An isoleucine, set among charged and polar loop residues and touched by two loops of a nanobody, marks this site on Bacillus serine O-acetyltransferase. All structures here are computed, and each effect comes from comparing modelled interfaces, not from measurement.

Target: HILYKLDIPLMPRLMSEYAHSKTGIDIHPGAKIDTNFFIDHGTGIVIGQTSIIGKNVKIYQGVTLGALSIKNSNKYNQTEKQRHPTIEDDVTIYAGATILGGDTIIGRGTVIGGNVWVTKSIPSYSKVVNLPNIQIQSSRL

Starting nanobody: QVQLQESGGGLVQPGGSLRLSCAASGSDSIIPKMGWYRQPPGKQREWVATILYRGTTNYADSVKGRFAISRDNAKNTVYLQMNDLKPEDTAVYYCNAKTYTESSWGQGTQVTVSS

Predicted starting complex, target first:
């Protein structure tokens, strides 16, 4: 396990490009990230420009904090600049999870399980898991 | 079910100030995000400012440096201090509250800036 601690009140564009080239982590310099931001196994991570991340947040590889589609964001001519999620304090986001939308707020202390797809707000101290329904089809010719 | 009541609108001369208030009631939990939007005459509603429960703020470019959003979490009330008002700030101002499950709007308060 490789942990990256990011304690950055401001992140310039140059630091974002350097980190991406060295780590495979794409954090937009416009993101507002509070103290003790930890990245574990940090590759394939994308954090969009208007993300807001609270204190003591931990994320794993392949996590995306992204926007919903442009068509959805133009509904009712709403012009709020925030198009990426808000992650409150003490949230853990496990590998491969995707969290989308400027109206999406992940409540304090919530654990987002691996490979879940979240487009709606989650209350504080929740646990979100993906319970896949897989089919096993044997291909005997 | 969150209910919102705006107040503090009125008529003011250019360069003047107003302070809007919006009290929220009916929420069983904290309200993570509150904000102000406005609808100028003949135009669509546009975003003005938002504030998170923890105090993080964001502003539209047109109001940065002139408007200040704040909140009192004990009273579930959000405020918008509007300074150096201009005629283009004339609009109905709407309070918005976003919980984890729903988004609620107030009825609006009129702000008119004219000489």
């Amino acid at each position: 396990h490789i942990l990256y601690k990011l304690d950055i009140p401001l992140m310039p564009r140059l630091m974002s490009e350097y980190a991406h080239s060295k780590t495979g982590i794409d954090i937009h310099p416009g993101a507002k990230i509070d103290t003790n931001f930890f990245i574990d196994h940090g590759t394939g991570i994308v954090i969009g420009q208007t993300s807001i991340i609270g204190k003591n947040v931990k994320i794993y590889q392949g996590v995306t904090l992204g926007a919903l589609s442009i068509k959805n964001s133009n509904k009712y001519n709403q012009t709020e600049k925030q198009r990426h999620p808000t992650i409150e304090d003490d949230v853990t986001i496990y590998a491969g999870a995707t969290i989308l939308g400027g109206d999406t707020i992940i409540g304090r202390g919530t654990v987002i399980g691996g490979n879940v797809w979240v487009t709606k707000s989650i209350p504080s101290y929740s646990k979100v898991v993906n319970l896949p329904n897989i089919q096993i089809q044997s291909s005997r010719l | 079910q969150v209910q919102l009541q705006e107040s503090g609108g009125g008529l003011v001369q250019p360069g003047g100030s107003l302070r809007l208030s919006c009290a929220a009631s009916g929420s069983d939990s904290i309200i993570p995000k509150m904000g102000w939007y406005r609808q100028p005459p003949g135009k669509q509603r546009e975003w003005v400012a938002t504030i998170l429960y923890r105090g993080t703020t964001n502003y539209a470019d047109s109001v940065k440096g002139r408007f200040a959003i704040s909140r009192d979490n004990a009273k579930n009330t959000v405020y918008l201090q509007m300074n150096d008002l201009k005629p283009e700030d004339t609009a109905v101002y709407y309070c918005n509250a976003k919980t984890y499950t729903e988004s609620s709007w107030g009825q609006g308060t009129q702000v008119t800036v004219s000489s």

Numbering runs sequentially along each chain, with no antibody scheme. Replacements are always in the binder, and each mutant is made from the current lead, initially the starting nanobody.

## Mutant 1: CDR2 and CDR3

Is the N58→L, K98→H mutant predicted to bind worse than the current lead?

Result: No, better, and it becomes the current lead. N58 hydrogen-bonds to target K32, whereas leucine rests against both K32 and I52, plausibly suiting their hydrocarbon surfaces. H98 meets target D103, which lysine only grazes. Neither replacement can be credited alone.

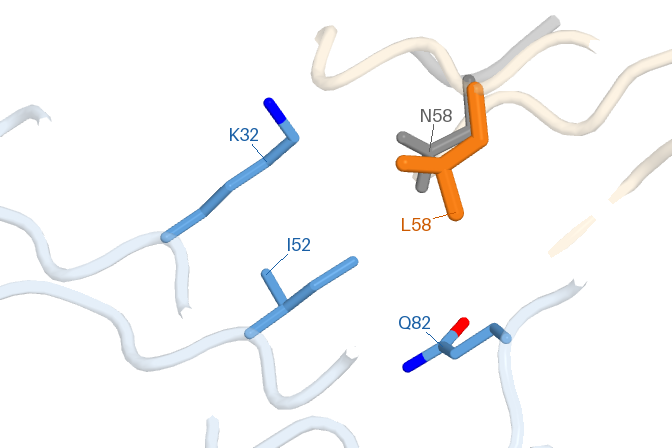
N58→L near target K32, I52 and Q82, with the old side chain gray, the new one orange and target residues blue. In every panel, a dashed line is a polar contact in that particular model; only those that persist from model to model count as bonds in the text.

## Mutant 2: CDR1

Do P32→H and K33→H impair predicted binding?

Result: Yes, severely. In the current lead both residues touch target I105, and K33 also bonds to target Q82, D103 and the G102 backbone. The mutant finds no reliable pose; shorter, mostly neutral histidine may be unable to replace lysine's bonds.

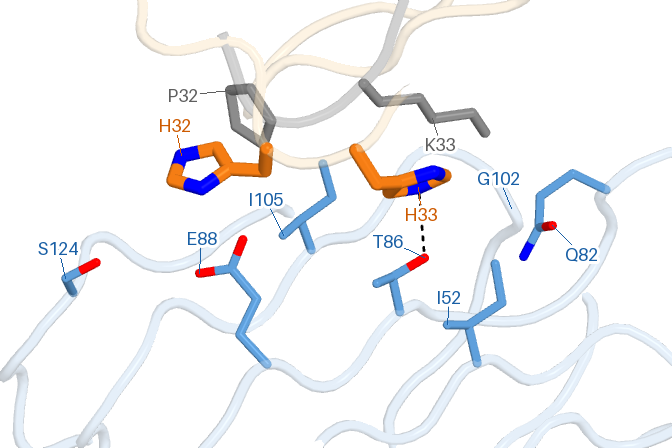
P32→H and K33→H near target Q82, T86, G102 and I105.

## Mutant 3: CDR1

Is the modelled interaction likely to be reinforced by K33→R?

Result: No, it is likely much undermined. Arginine keeps the charge that pairs with target D103, yet no dependable complex emerges. Its broader tip may fit poorly in this setting.

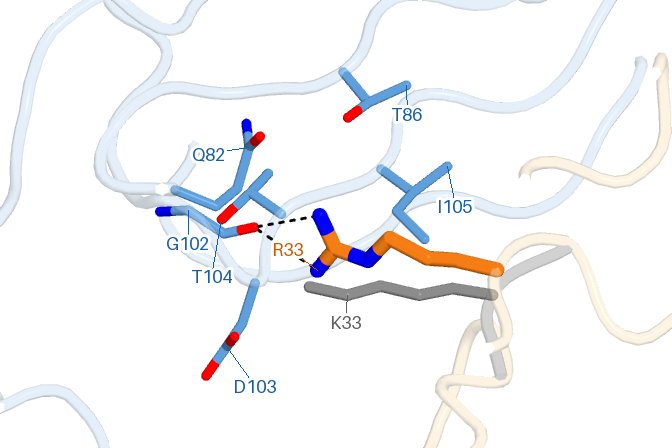
K33→R near target Q82, G102, D103 and I105.

## Mutant 4: all three CDRs

Is the K33→R, L58→N, H98→A mutant expected to bind worse than the current lead?

Result: Yes, worse. The pose shifts, and R33 bonds to target T86 and G102 but lacks lysine's salt bridge to D103. A98 also gives up target D103, while N58 still touches target K32 and I52. Losing hold of that aspartate may contribute.

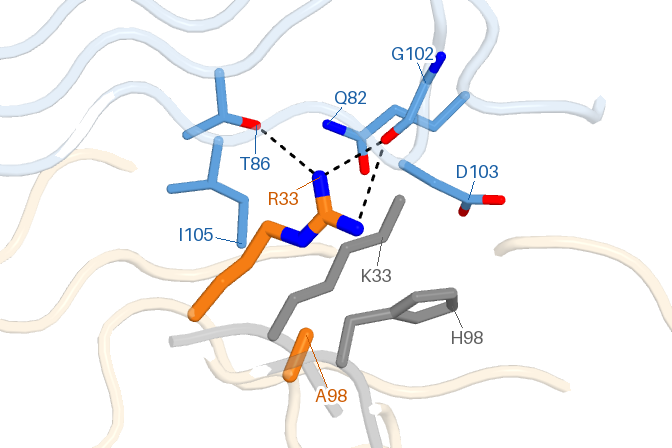
K33→R and H98→A near target T86, G102, D103 and I105.

## Mutant 5: CDR2 and CDR3

Do L58→N and H98→D impair modelled binding?

Result: Yes, greatly, leaving no trustworthy pose. Asparagine removes leucine's greasy surface from target I52, and aspartate may be repelled by target D103, which H98 touches.

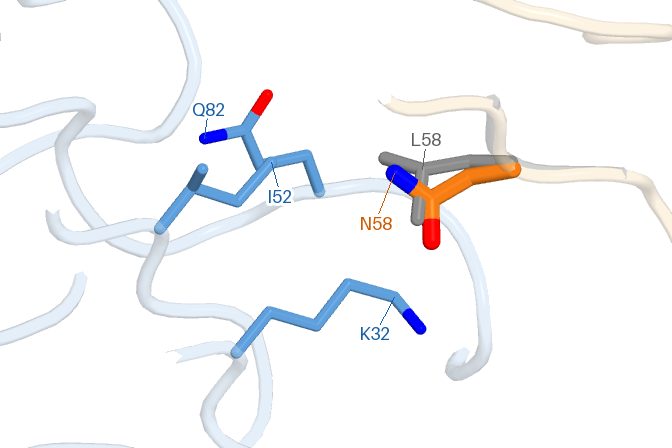
L58→N, laid onto the earlier pose, near target K32, I52 and Q82.

## Mutant 6: CDR3

Are T99→L and Y100→M likely to reinforce the predicted interaction?

Result: No, they likely undermine it badly, and the placement becomes uncertain. T99 only brushes target S121, but Y100 hydrogen-bonds to target E88 and covers I105, G107 and S121 to P123. Methionine offers neither ring nor hydroxyl, making it the likelier cause.

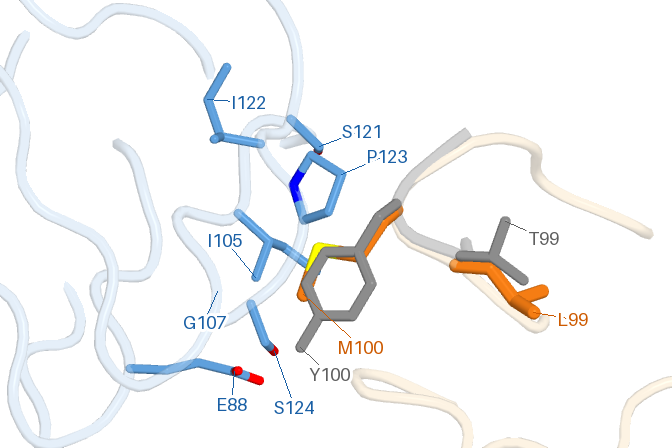
T99→L and Y100→M near target E88, I105, S121 and P123.

## Mutant 7: CDR2

Is the T57→W mutant predicted to bind worse than the current lead?

Result: No, far better, and it takes over as the current lead. Threonine has no stable contact, and tryptophan merely grazes target K32, too little to explain the gain. The pose shifts, which may matter more: binder K33 exchanges target D103 for T86, and framework W47 gains a backbone hydrogen bond with target E80.

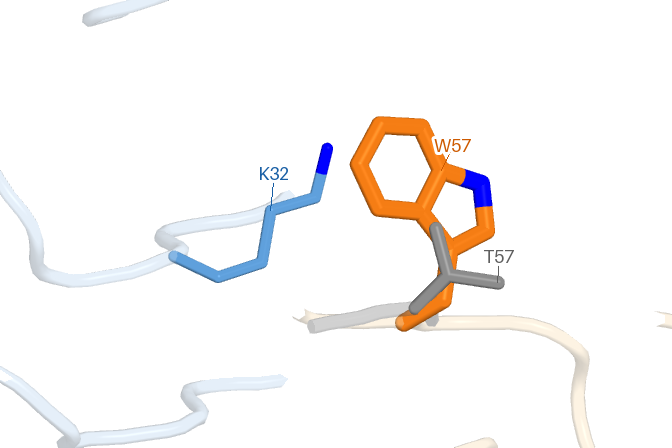
T57→W near target K32, with the old binder laid onto the new pose.

## Mutant 8: CDR2

Do T50→P and R54→D impair predicted binding?

Result: Yes, drastically, with no credible pose. Binder T50 lies against target I52, and R54 forms a salt bridge with target D89, although near R108. Proline may distort the backbone, and aspartate may be repelled by D89.

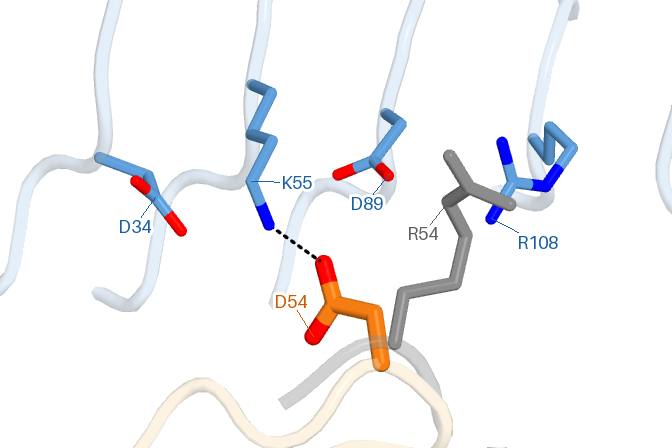
R54→D near target D34, K55, D89 and R108.

## Mutant 9: CDR1 and CDR3

Is the modelled interaction likely to be reinforced by K33→R and Y100→I?

Result: No, it is likely undermined. R33 trades a hydrogen bond to target Q82 for a salt bridge to D103. I100 still touches target I105 and S121 to P123, but loses tyrosine's hydrogen bonds to E88 and S124, the more probable cost.

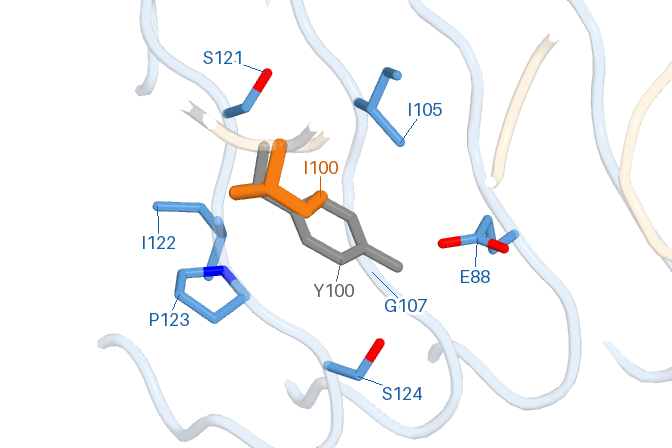
Y100→I near target E88, I105, P123 and S124.

## Mutant 10: CDR2

Is the L52→F, T56→R mutant expected to bind worse than the current lead?

Result: Yes, worse. F52 keeps leucine's contacts with target I52 and T86. R56 swaps threonine's hydrogen bond to target D34 for a salt bridge and loses touch with K32. The pose moves, perhaps to accommodate the extra bulk, and binder W47 loses its backbone bond with target E80.

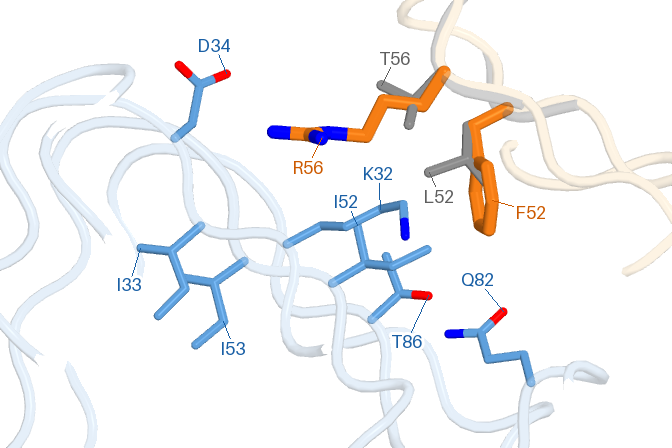
L52→F and T56→R near target K32, D34, I52 and T86, with the old binder laid onto the new pose.

## Mutant 11: CDR2

Do T56→R and L58→Q impair modelled binding?

Result: Yes, severely. R56 pairs with target D34 but brings positive charge close to K32. Q58 gains a hydrogen bond to the target G30 backbone while losing leucine's contact with target T50. Charge repulsion and reduced nonpolar contact may outweigh the new bonds.

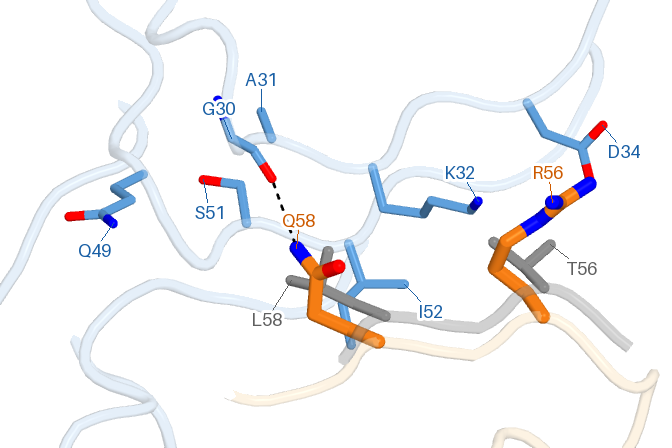
T56→R and L58→Q near target G30, K32, D34 and I52.

## Mutant 12: CDR1

Is K33→W likely to reinforce the predicted interaction?

Result: No, it likely weakens it greatly, and no convincing complex forms. Lysine hydrogen-bonds to target Q82, T86 and the G102 backbone, an arrangement that a rigid, uncharged ring probably cannot reproduce.

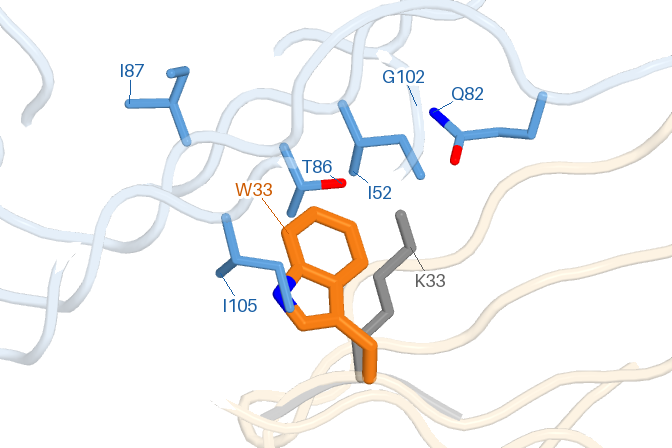
K33→W, laid onto the earlier pose, near target Q82, T86, G102 and I105.

## Mutant 13: all three CDRs

Is the K33→R, R54→A, H98→L mutant predicted to bind worse than the current lead?

Result: No, better, so it becomes the current lead. R33 gives up target Q82, keeps T86, G102 and I105, and adds a salt bridge to D103. A54 sheds both the salt bridge to target D89 and the like-charge encounter with R108. L98 touches target I105 as well as D103. The credit cannot be divided, and given mutant 3, arginine's value seems to depend on its surroundings.

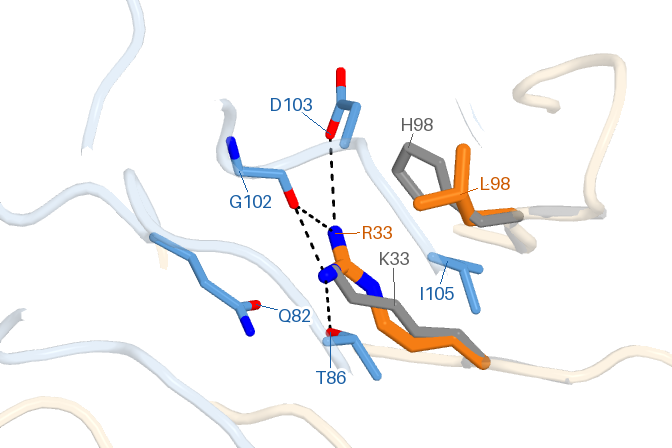
K33→R and H98→L near target T86, G102, D103 and I105.

## Mutant 14: CDR1

Does P32→E impair predicted binding?

Result: Yes, heavily. Proline only skims target E88 and I105, whereas glutamate puts negative charge beside E88. Binder Y100 also loses its hydrogen bond to target S124. Repulsion is a likely cause, perhaps along with the loss of proline's rigidity.

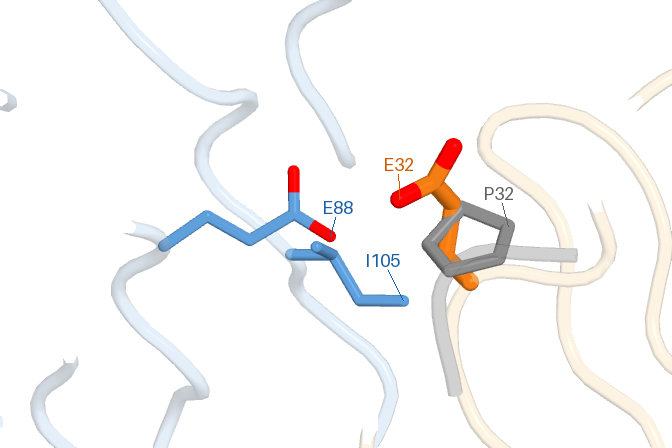
P32→E near target E88 and I105.

## Mutant 15: CDR3

Is the modelled interaction likely to be reinforced by Y100→N?

Result: No, it is likely much undermined. Asparagine hardly reaches the target patch around I105 and P123 that tyrosine covers, and the hydrogen bonds to E88 and S124 disappear. Polarity without the ring's size is apparently insufficient.

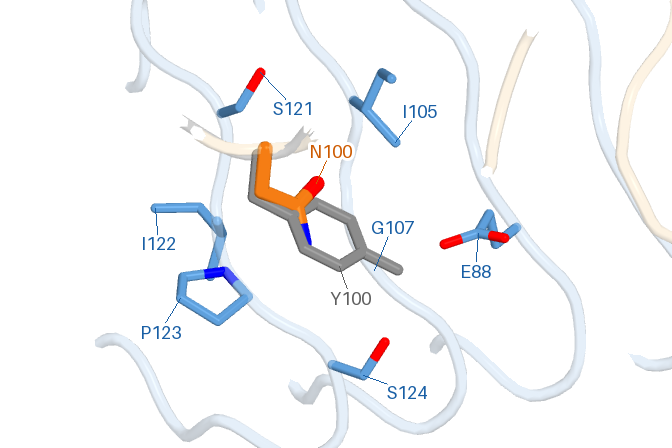
Y100→N near target E88, I105, P123 and S124.

## Mutant 16: CDR1 and CDR2

Is the R33→K, L52→H mutant expected to bind worse than the current lead?

Result: Yes, far worse. K33 regains target Q82 but loses the salt bridge to D103. H52 hydrogen-bonds to target E88 while abandoning I52. Since lysine serves in earlier leads, the loss of leucine's nonpolar contact is the stronger suspect.

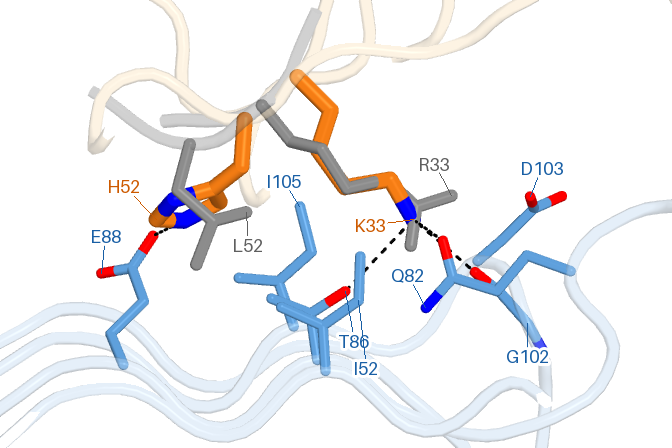
R33→K and L52→H near target I52, Q82, E88 and D103.

## Mutant 17: CDR3

Does L98→M impair modelled binding?

Result: No, it is left about the same, and the current lead stays. Methionine lies against target D103 and I105 just as leucine does, suggesting that either nonpolar chain fits.

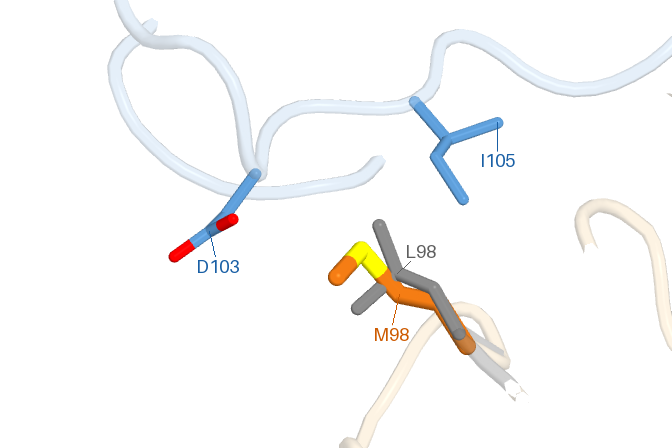
L98→M near target D103 and I105.

## Mutant 18: CDR1 and CDR2

Are P32→F and L58→F likely to reinforce the predicted interaction?

Result: No, they likely undermine it severely, leaving no reliable pose. P32 sits lightly by target E88 and I105, and L58 nestles against target K32, T50 and I52. Either ring could be too bulky.

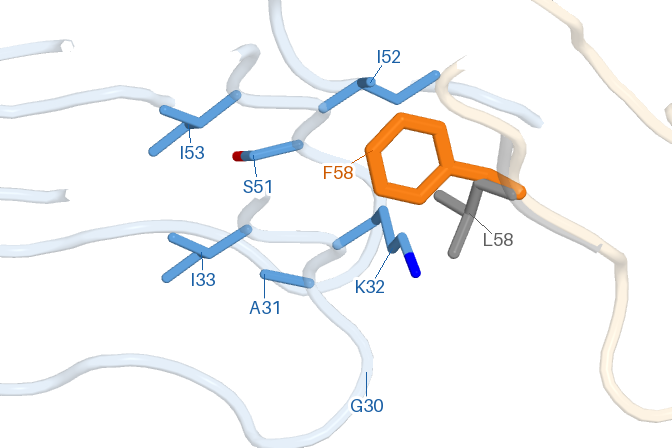
L58→F, laid onto the earlier pose, near target G30, K32 and I52.

## The overall best design

Mutant 13 is the best design, with a confidently modelled interface and far better predicted binding than the start. It carries K33→R, R54→A, T57→W, N58→L and K98→L.

Final nanobody: QVQLQESGGGLVQPGGSLRLSCAASGSDSIIPRMGWYRQPPGKQREWVATILYAGTWLYADSVKGRFAISRDNAKNTVYLQMNDLKPEDTAVYYCNALTYTESSWGQGTQVTVSS

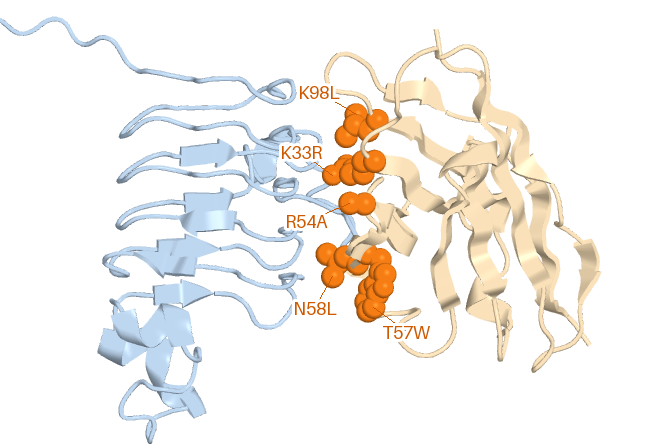
The final complex, with the target pale blue, the binder pale orange and side chains that differ from the start as orange spheres.

## What this target wants

Around target I105, the predictions favor tyrosine at binder position 100, covering the nonpolar patch while bonding to target E88 and S124. They favor leucine or methionine at 98 and a long, positive side chain at 33, reaching target T86 and G102. Arginine there can add target D103, but appears in an improved design only alongside other replacements.

Around target I52 and K32, they favor binder L52 and L58, with T56 bonding to target D34. Tryptophan at binder position 57 brings a large predicted gain despite modest contact. Framework W47 and S62 hold target E80, while the salt bridge from binder position 54 appears dispensable.

The predictions disfavor glutamate at binder position 32, tryptophan at 33 and asparagine at 100. Combined replacements also warn, less conclusively, against aspartate at 54 or 98, proline at 50, arginine at 56, histidine at 52, and aromatic rings at 32, 52 or 58.